An aspartate on a loop between two helices marks this site on the target, a CBS domain-containing protein from Pseudonocardia. Other acidic side chains and a run of hydrophobic ones lie nearby. The binder is a nanobody, numbered sequentially rather than by an antibody scheme. Every structure and binding outcome here is computed, not measured.

Target sequence: MSIVRAGAALLRSVLPGTGRARIRTCGTLAGRLDGLVAADVMTPRPYLAPGWWTVQALVEHLLGPDGPRYRVFPVVDVHGRLLGRLHLAELGAIDRDARATTTVADVARPVPPELVVDSGMPLEQVLRRPHGPCREIVVQHGGRVVGVIATTDLQRAAELAALRSDASEHDVPWNGSIGWE

Starting nanobody: QVQLVESGGGLVQAGGSLRLSCAASRRLSWNYVTAWFRQAPGKEREFVAKITNNFGRTTYGDSVKGRFTISRDNAEYLVYLQMDSLKPEDTAVYYCAARSVYRSADRESSYKYWGQGTQVTVSS

Co-folded model of the target and the binder:
């Protein structure tokens, strides 16, 4: 069984009674993920950087005691709709005297549409989107950001699926890395 | 290096309209801002309008709000300045300029790339 990102043929398991896609992750053994949707595997309620804040206000918040521990954040409008995303290191590139007059929205990086999914999207469809194995996916519900999917979320889902498996370990092929090879 | 070239300037009667275009020699990345400045004889260059490349957010100088509209095409290679309800005090050389979003926004010194300018003359 192959871990490579091949065409749709890798997603067409011929196993009787399962006929379901398997997941591949960055080097971990994939478990059974049939029936899962994006919301089941996402990190819910991520830190959302307010697009209408100044960069200065965001920097002060990040350096404060309540600052989030993340290095990458979705950027949203006042309604929680995705504007883009921001890497912590990009804030350091901003001229210090520009921080008070630059909004977070002004410096937000566009998120490719293929990396934005609905919370109810079947996980096998999420995996078919053109993405790298270590790129975060933004999860929306009702047009608002509700979560993110990172590699570690997929790894956790595979590990939990393996714990739910009973004595059907004769279905070999996996590790948690991936839908199968 | 990026070269900017303006076009669309000319002579127009007060109350008329002109549309300026700014062409870039290559596509500027999402993290750039394109702006128009103008310079009337004997005056310093003044900010007219800007548009961000990431999401198309626009900002206008006070003297042109409601009369001028900055926009860009779908390919993001061209930026336009639609100038309506023109007044004699709009007479100036209009310059297209571009900067990174990471620089201070409010002064001409923050802009790295500049066009050669196009003359707009509004007669009474």
């Amino acid at each position: 069984m192959s871990i490579v990102r091949a065409g749709a043929a890798l997603l067409r398991s011929v196993l009787p009674g399962t006929g379901r896609a398997r997941i591949r992750t960055c080097g971990t053994l994939a478990g059974r993920l049939d029936g899962l949707v994006a919301a089941d595997v996402m990190t819910p309620r991520p830190y959302l950087a307010p697009g209408w804040w100044t960069v200065q206000a965001l920097v002060e918040h990040l350096l404060g005691p309540d600052g989030p521990r993340y290095r990458v954040f979705p950027v949203v409008d006042v309604h929680g709709r995705l504007l883009g995303r921001l890497h912590l290191a990009e804030l350091g590139a901003i001229d210090r005297d520009a921080r008070a007059t630059t909004t977070v929205a002004d410096v937000a990086r566009p998120v490719p549409p293929e990396l934005v999914v609905d919370s109810g999207m079947p996980l096998e469809q999420v995996l078919r989107r053109p993405h790298g194995p270590c790129r975060e996916i933004v999860v929306q519900h009702g047009g608002r950001v509700v979560g993110v999917i990172a590699t570690t979320d997929l790894q956790r889902a595979a590990e939990l699926a393996a714990l739910r498996s009973d004595a059907s370990e004769h279905d070999v092929p996996w590790n948690g890395s991936i839908g199968w090879e | 290096q990026v070269q900017l070239v303006e076009s669309g300037g000319g002579l127009v009667q007060a109350g008329g309209s002109l549309r300026l275009s700014c062409a870039a020699s290559r596509r500027l990345s999402w993290n750039y801002v394109t702006a128009w400045f103008r310079q009337a004889p004997g005056k310093e260059r003044e900010f007219v309008a800007k548009i961000t490349n990431n999401f198309g957010r626009t900002t206008y100088g006070d003297s042109v709000k409601g009369r001028f509209t900055i926009s860009r095409d779908n390919a993001e290679y061209l930026v336009y300045l639609q100038m309506d309800s023109l007044k004699p005090e709009d007479t100036a050389v209009y310059y297209c300029a571009a900067r990174s979003v990471y620089r201070s926004a409010d002064r001409e010194s923050s802009y790295k790339y500049w066009g050669q300018g196009t003359q707009v003359t509004v007669s009474s």

Edits are always to the binder. Each mutant is built on and compared with the baseline, the best design so far.

## Mutant 1: T52→G

T52, in CDR2, only grazes target D106. Replacing it with glycine gives a predicted loss, and no reliable pose emerges. So faint a contact hardly explains this; glycine may loosen the loop.

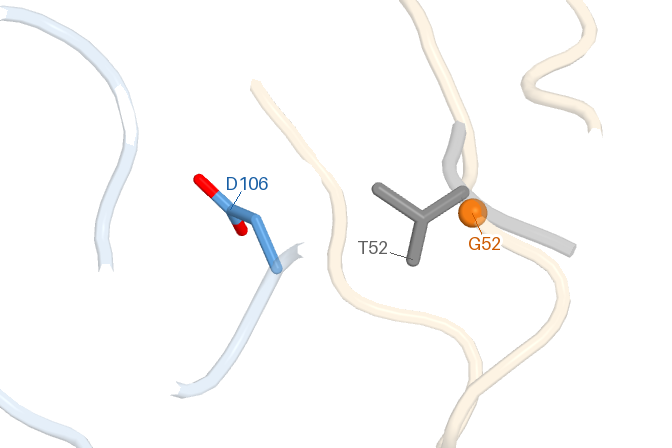
T52→G near target D106, with the old side chain gray, the new one orange and target residues blue. Only one of the repeated predictions is pictured each time, with dashes for its possible hydrogen bonds; only those that persist from model to model count as bonds in the text.

## Mutant 2: S104→F

S104, in CDR3, hydrogen-bonds to target D97. With phenylalanine, predicted binding is much weaker and the complex cannot be placed with confidence. A bulky ring with no hydroxyl is probably a poor partner for that carboxylate.

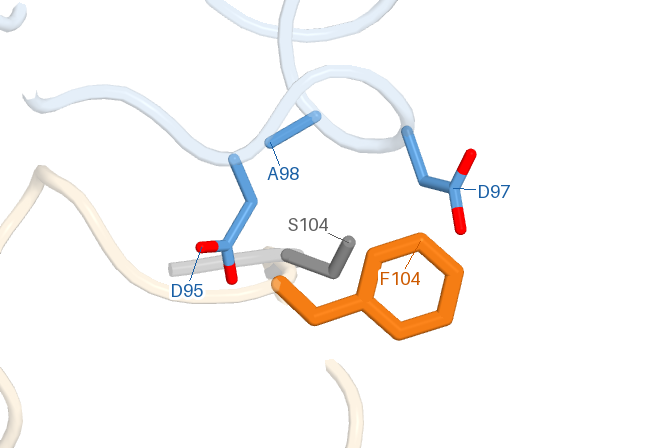
S104→F beside target D95, D97 and A98.

## Mutant 3: V101→L

V101, in CDR3, rests against target V107. Leucine leaves predicted affinity essentially unchanged, so valine stays. The V107 contact persists, while binder W30 reaches target E90 and binder N54 loses its bond to the backbone of target A105. Either aliphatic side chain seems adequate.

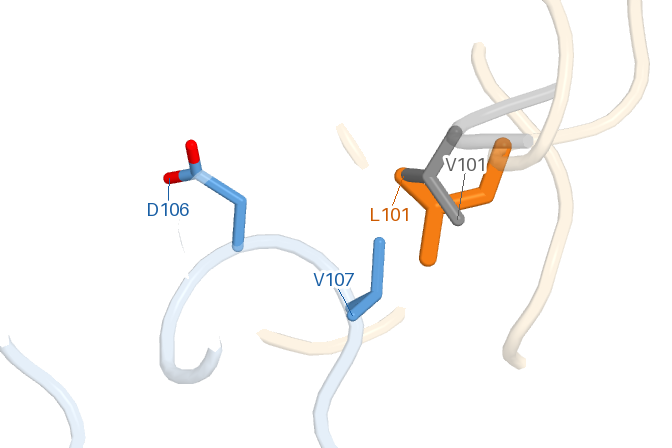
V101→L beside target D106 and V107.

## Mutant 4: F55→L

F55, in CDR2, lies against target L83, A108 and P110. Leucine brings a predicted gain and enters the baseline. It keeps L83 and trades the others for target A105, while binder W30 adds target V107. A smaller, branched side chain may fit this hydrophobic patch more comfortably than a flat ring.

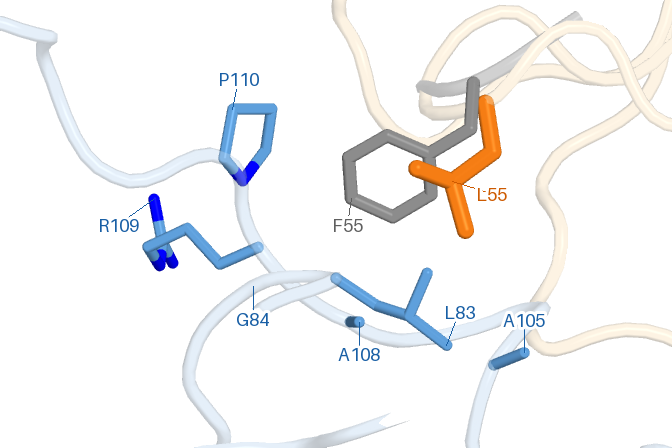
F55→L among target L83, A105, A108 and P110.

## Mutant 5: N54→R

N54, in CDR2, hydrogen-bonds to the backbone of target A105, D106 and A108 and touches P110. Predicted binding is weaker with arginine. It keeps A108 and P110 but bonds to the L83 backbone in place of A105 and D106. Binder L55 loses target L83 and binder R57 loses target A105, although binder S104 settles against target D95, D97 and A98. The long side chain probably overshoots a backbone stretch that suits a short amide.

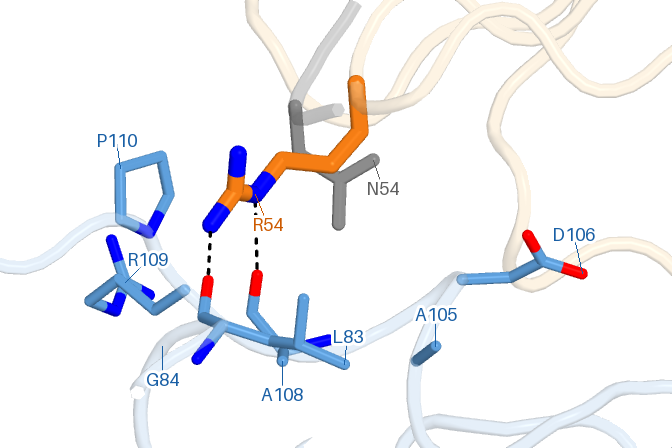
N54→R among target L83, A105, D106, A108 and P110.

## Mutant 6: R103→N

R103, in CDR3, forms a salt bridge with target D95. Asparagine lowers predicted affinity. It only brushes D95, presumably lacking both the reach and the charge to pair with it.

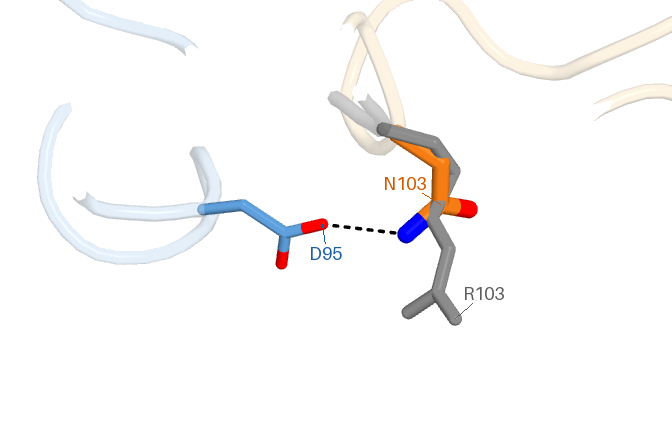
R103→N beside target D95.

## Mutant 7: N54→G

This edit removes the side chain that bonds to the backbone of target A105, D106 and A108. The result is a predicted loss. Glycine merely skims target P110; binder L55 gains P110, and binder W30 swaps target V107 for E90. The rearranged packing apparently cannot replace the hydrogen bonds.

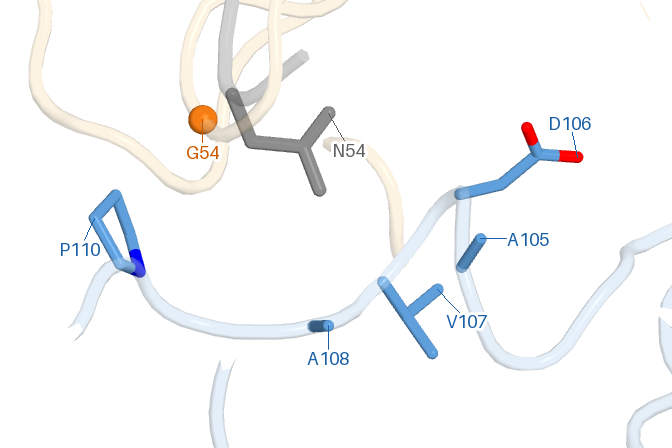
N54→G beside target A105, D106, A108 and P110.

## Mutant 8: R103→D

Aspartate replaces the arginine paired with target D95. Predicted affinity is far lower, with no dependable pose. Reversing the charge costs more than neutralizing it, as expected if the carboxylates repel.

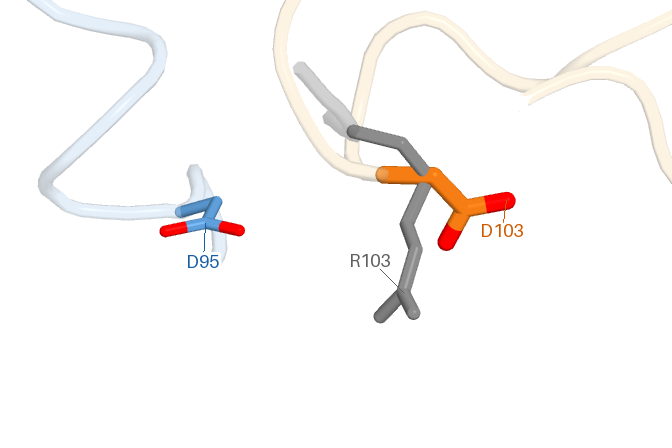
R103→D beside target D95.

## Mutant 9: L55→Y and Y102→W

L55 touches target L83 and A105. Y102, in CDR3, lies against target A93, I94 and V107 and makes a backbone-to-backbone hydrogen bond with D95. Together the edits give a large predicted loss. Y55 keeps only L83, W102 exchanges A93 for target E90, and binder R57 loses target A105. Either larger side chain could be crowding the interface.

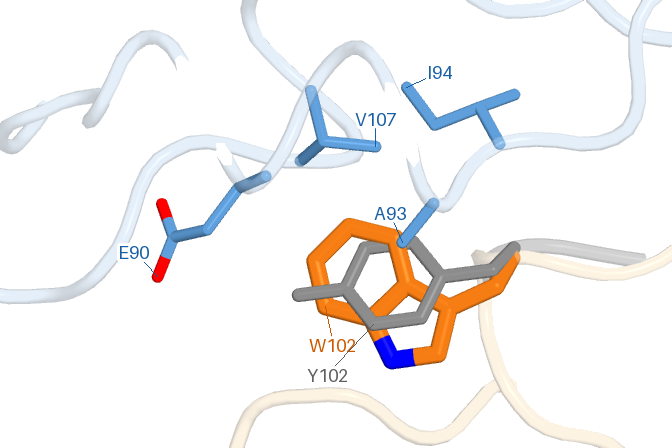
Y102→W among target E90, A93, I94 and V107.

## Mutant 10: S104→F

Phenylalanine again replaces the serine bonded to target D97, now with L55 in place. Predicted binding is much weaker here too. This time there is a pose, with the ring against target D97 and A98, but that packing seems a poor substitute for the hydrogen bond.

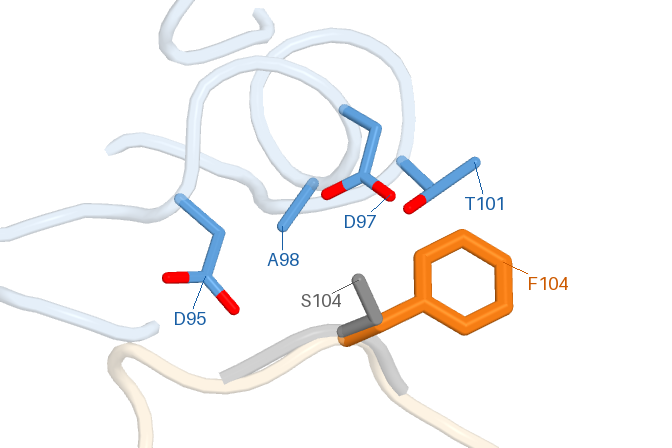
S104→F beside target D95, D97, A98 and T101.

## Mutant 11: K50→R

K50, in CDR2, has no consistent contact with the target. Arginine raises predicted affinity and is carried forward. It makes no steady contact either, but binder V101 now touches target D106 and binder R103 bonds to the backbone of target A93. The effect is probably indirect, perhaps through support of the binding loops.

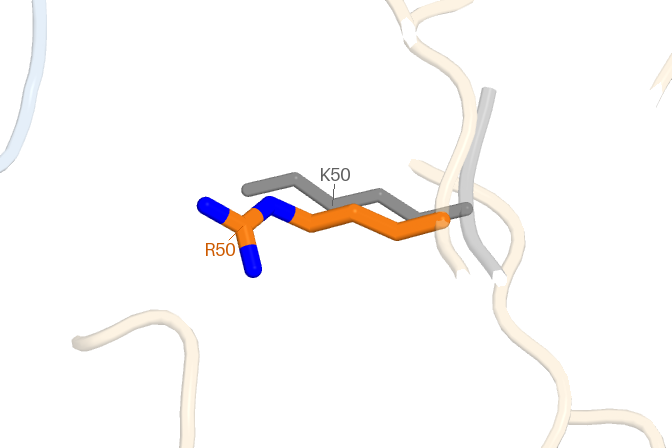
K50→R, with no target residue close enough to draw.

## Mutant 12: W30→D and N54→D

W30, in CDR1, covers target V107, A108, R109 and P110, while N54 bonds to the target backbone alongside. The paired aspartates cause a large predicted loss and leave the pose uncertain. Losing the indole's surface, losing the amide's hydrogen-bond donor and adding negative charge near target D106 could each contribute.

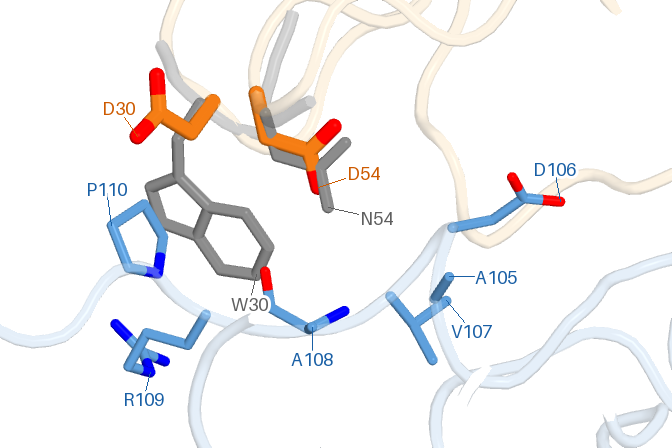
W30→D and N54→D laid onto the baseline's pose, beside target A105 through P110.

## Mutant 13: A105→P and R107→K

In CDR3, binder A105 makes no steady target contact, and binder R107 forms salt bridges with target D95 and D97. Predicted binding is stronger, and both edits join the baseline. P105 lightly touches target A98 and T101, while K107 keeps only the D97 bridge. The contacts do not explain the gain. Proline may stiffen the loop, but neither edit is tested alone.

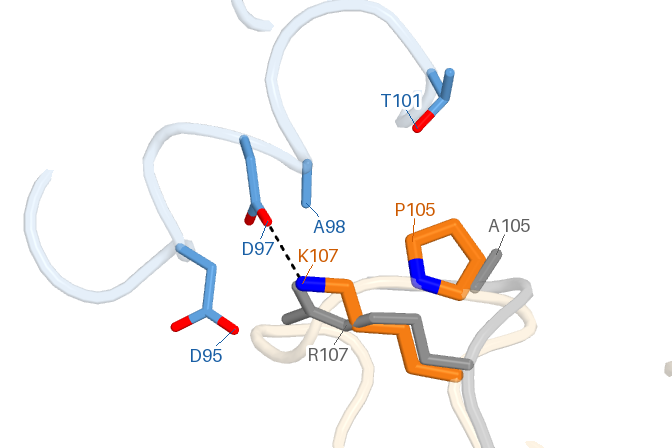
A105→P and R107→K near target D95, D97, A98 and T101.

## Mutant 14: L55→F and S104→G

L55 touches target L83 and A105; S104 now bonds to target D95 through its backbone as well as to D97. Predicted affinity is lower for this pair. F55 returns to target L83, A108 and P110, and G104 only grazes D95, D97 and A98. Binder Y102 loses target V107, and binder K107 loses its salt bridge. Undoing the leucine edit and removing the hydroxyl may both count.

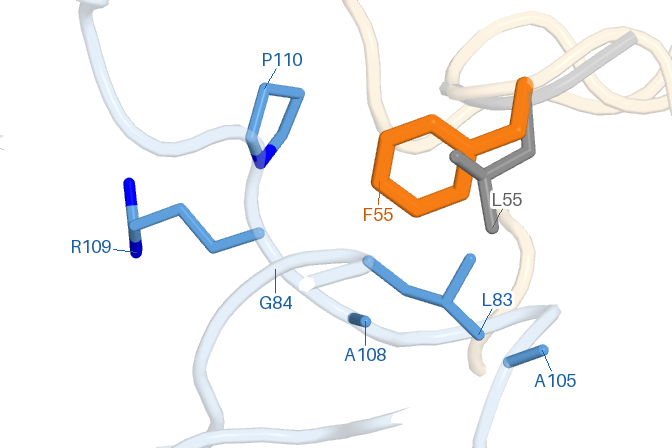
L55→F among target L83, A105, A108 and P110.

## Mutant 15: W30→L and Y102→V

W30 spans target V107 through P110, and Y102 covers target A93, I94 and V107. Shrinking both makes predicted binding far weaker. L30 retains only P110, and V102 only I94 and the D95 backbone bond. The salt bridges from binder R57 to target D106 and binder K107 to target D97 disappear, as does binder V101's contact with target V107. New contacts with target T101, T102 and P110 do not compensate, suggesting that at least one aromatic helps seat the binder.

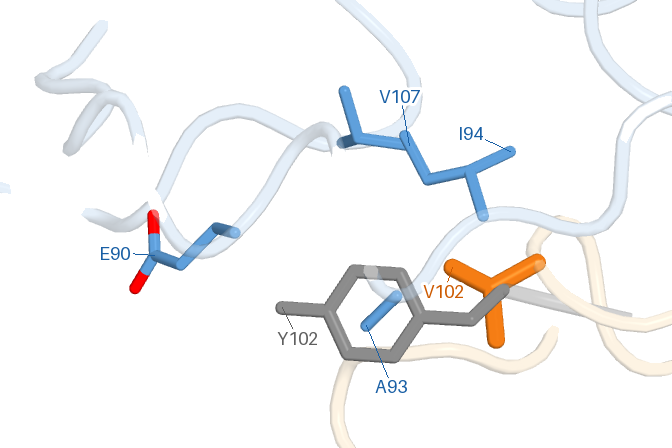
Y102→V among target E90, A93, I94 and V107.

## Mutant 16: N54→I and K107→R

N54 holds the target backbone at A105, D106 and A108, and K107 pairs with target D97. A large predicted loss follows, without a trustworthy pose. Earlier baselines accommodate R107, so isoleucine, whose side chain cannot hydrogen-bond, is the likelier cause, though it is not isolated.

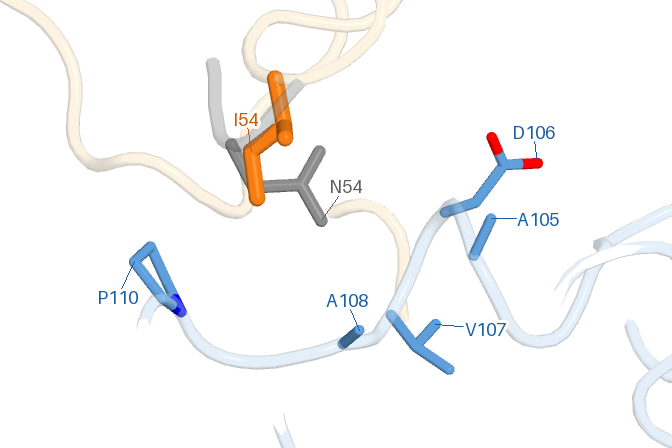
N54→I beside target A105, D106, A108 and P110.

## Mutant 17: Y102→K and R103→K

Y102 lies on target A93, I94 and V107, and R103 pairs with target D95. With lysine at both, predicted affinity falls. K103 preserves the salt bridge and K102 the D95 backbone bond, but K102 misses V107; binder S104 adds target A98. The lost ring may matter more than the exchange of positive residues.

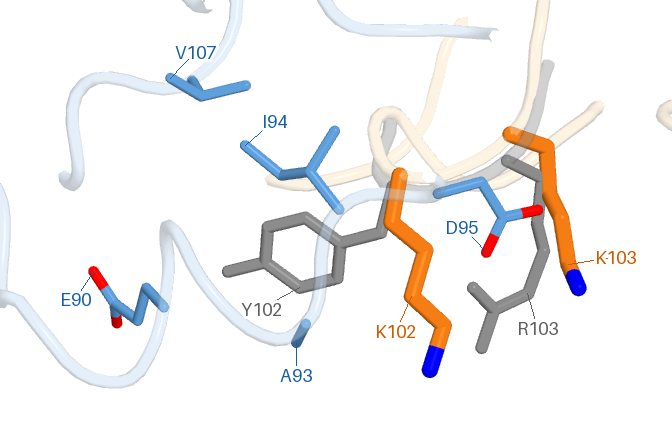
Y102→K and R103→K near target A93, I94, D95 and V107.

## Mutant 18: Y102→R and S104→Y

These edits replace the ring on target A93, I94 and V107 and the serine bonded to target D95 and D97. Predicted binding is weaker. R102 keeps only the D95 backbone bond, and Y104 lies against target T101 instead. Binder W30 loses target V107, and binder K107 loses target D97. Lost packing and lost hydrogen bonds are both plausible causes.

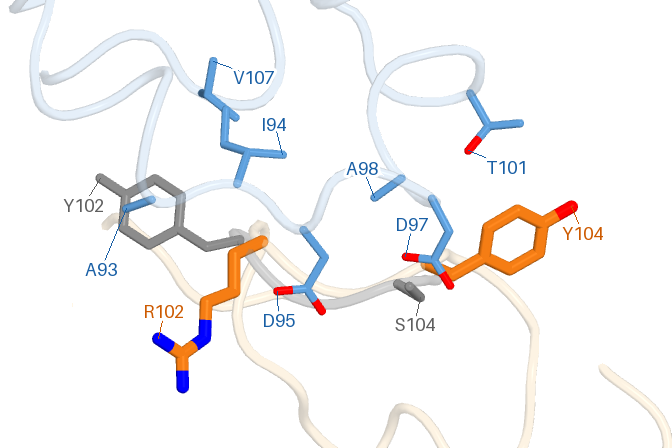
Y102→R and S104→Y near target A93, I94, D95, D97, T101 and V107.

## The design and its site

The best design overall is mutant 13, carrying K50→R, F55→L, A105→P and R107→K. Its predicted binding is far stronger than the starting nanobody's, and its interface is modelled with confidence.

Final nanobody: QVQLVESGGGLVQAGGSLRLSCAASRRLSWNYVTAWFRQAPGKEREFVARITNNLGRTTYGDSVKGRFTISRDNAEYLVYLQMDSLKPEDTAVYYCAARSVYRSPDKESSYKYWGQGTQVTVSS

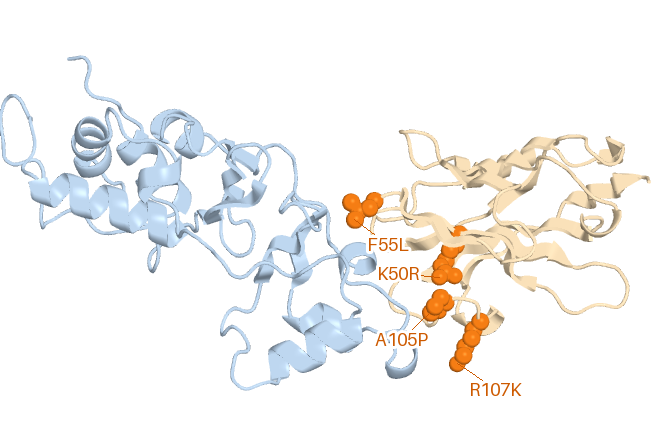
The final complex, target pale blue and binder pale orange, with side chains that differ from the start as orange spheres.

The predictions favor positive and small polar residues facing the target's aspartates: binder R103 at target D95, binder S104 and K107 at target D97, and binder R57, which is never varied, at target D106. They also favor a short amide, binder N54, against the backbone of target A105, D106 and A108; every replacement tried there comes with a predicted loss.

For the hydrophobic surface, they favor leucine over phenylalanine at binder 55, against target L83, and accept valine or leucine at binder 101. Binder W30 on target V107 through P110 and binder Y102 on target A93, I94 and V107 look worth keeping, though both are changed only in pairs of edits. Arginine at binder 50 is favored despite making no steady contact, and proline at 105 comes as a pair with lysine at 107. The predictions argue against neutral or acidic residues at binder 103, bulky rings at 104, and glycine at 52 or 54.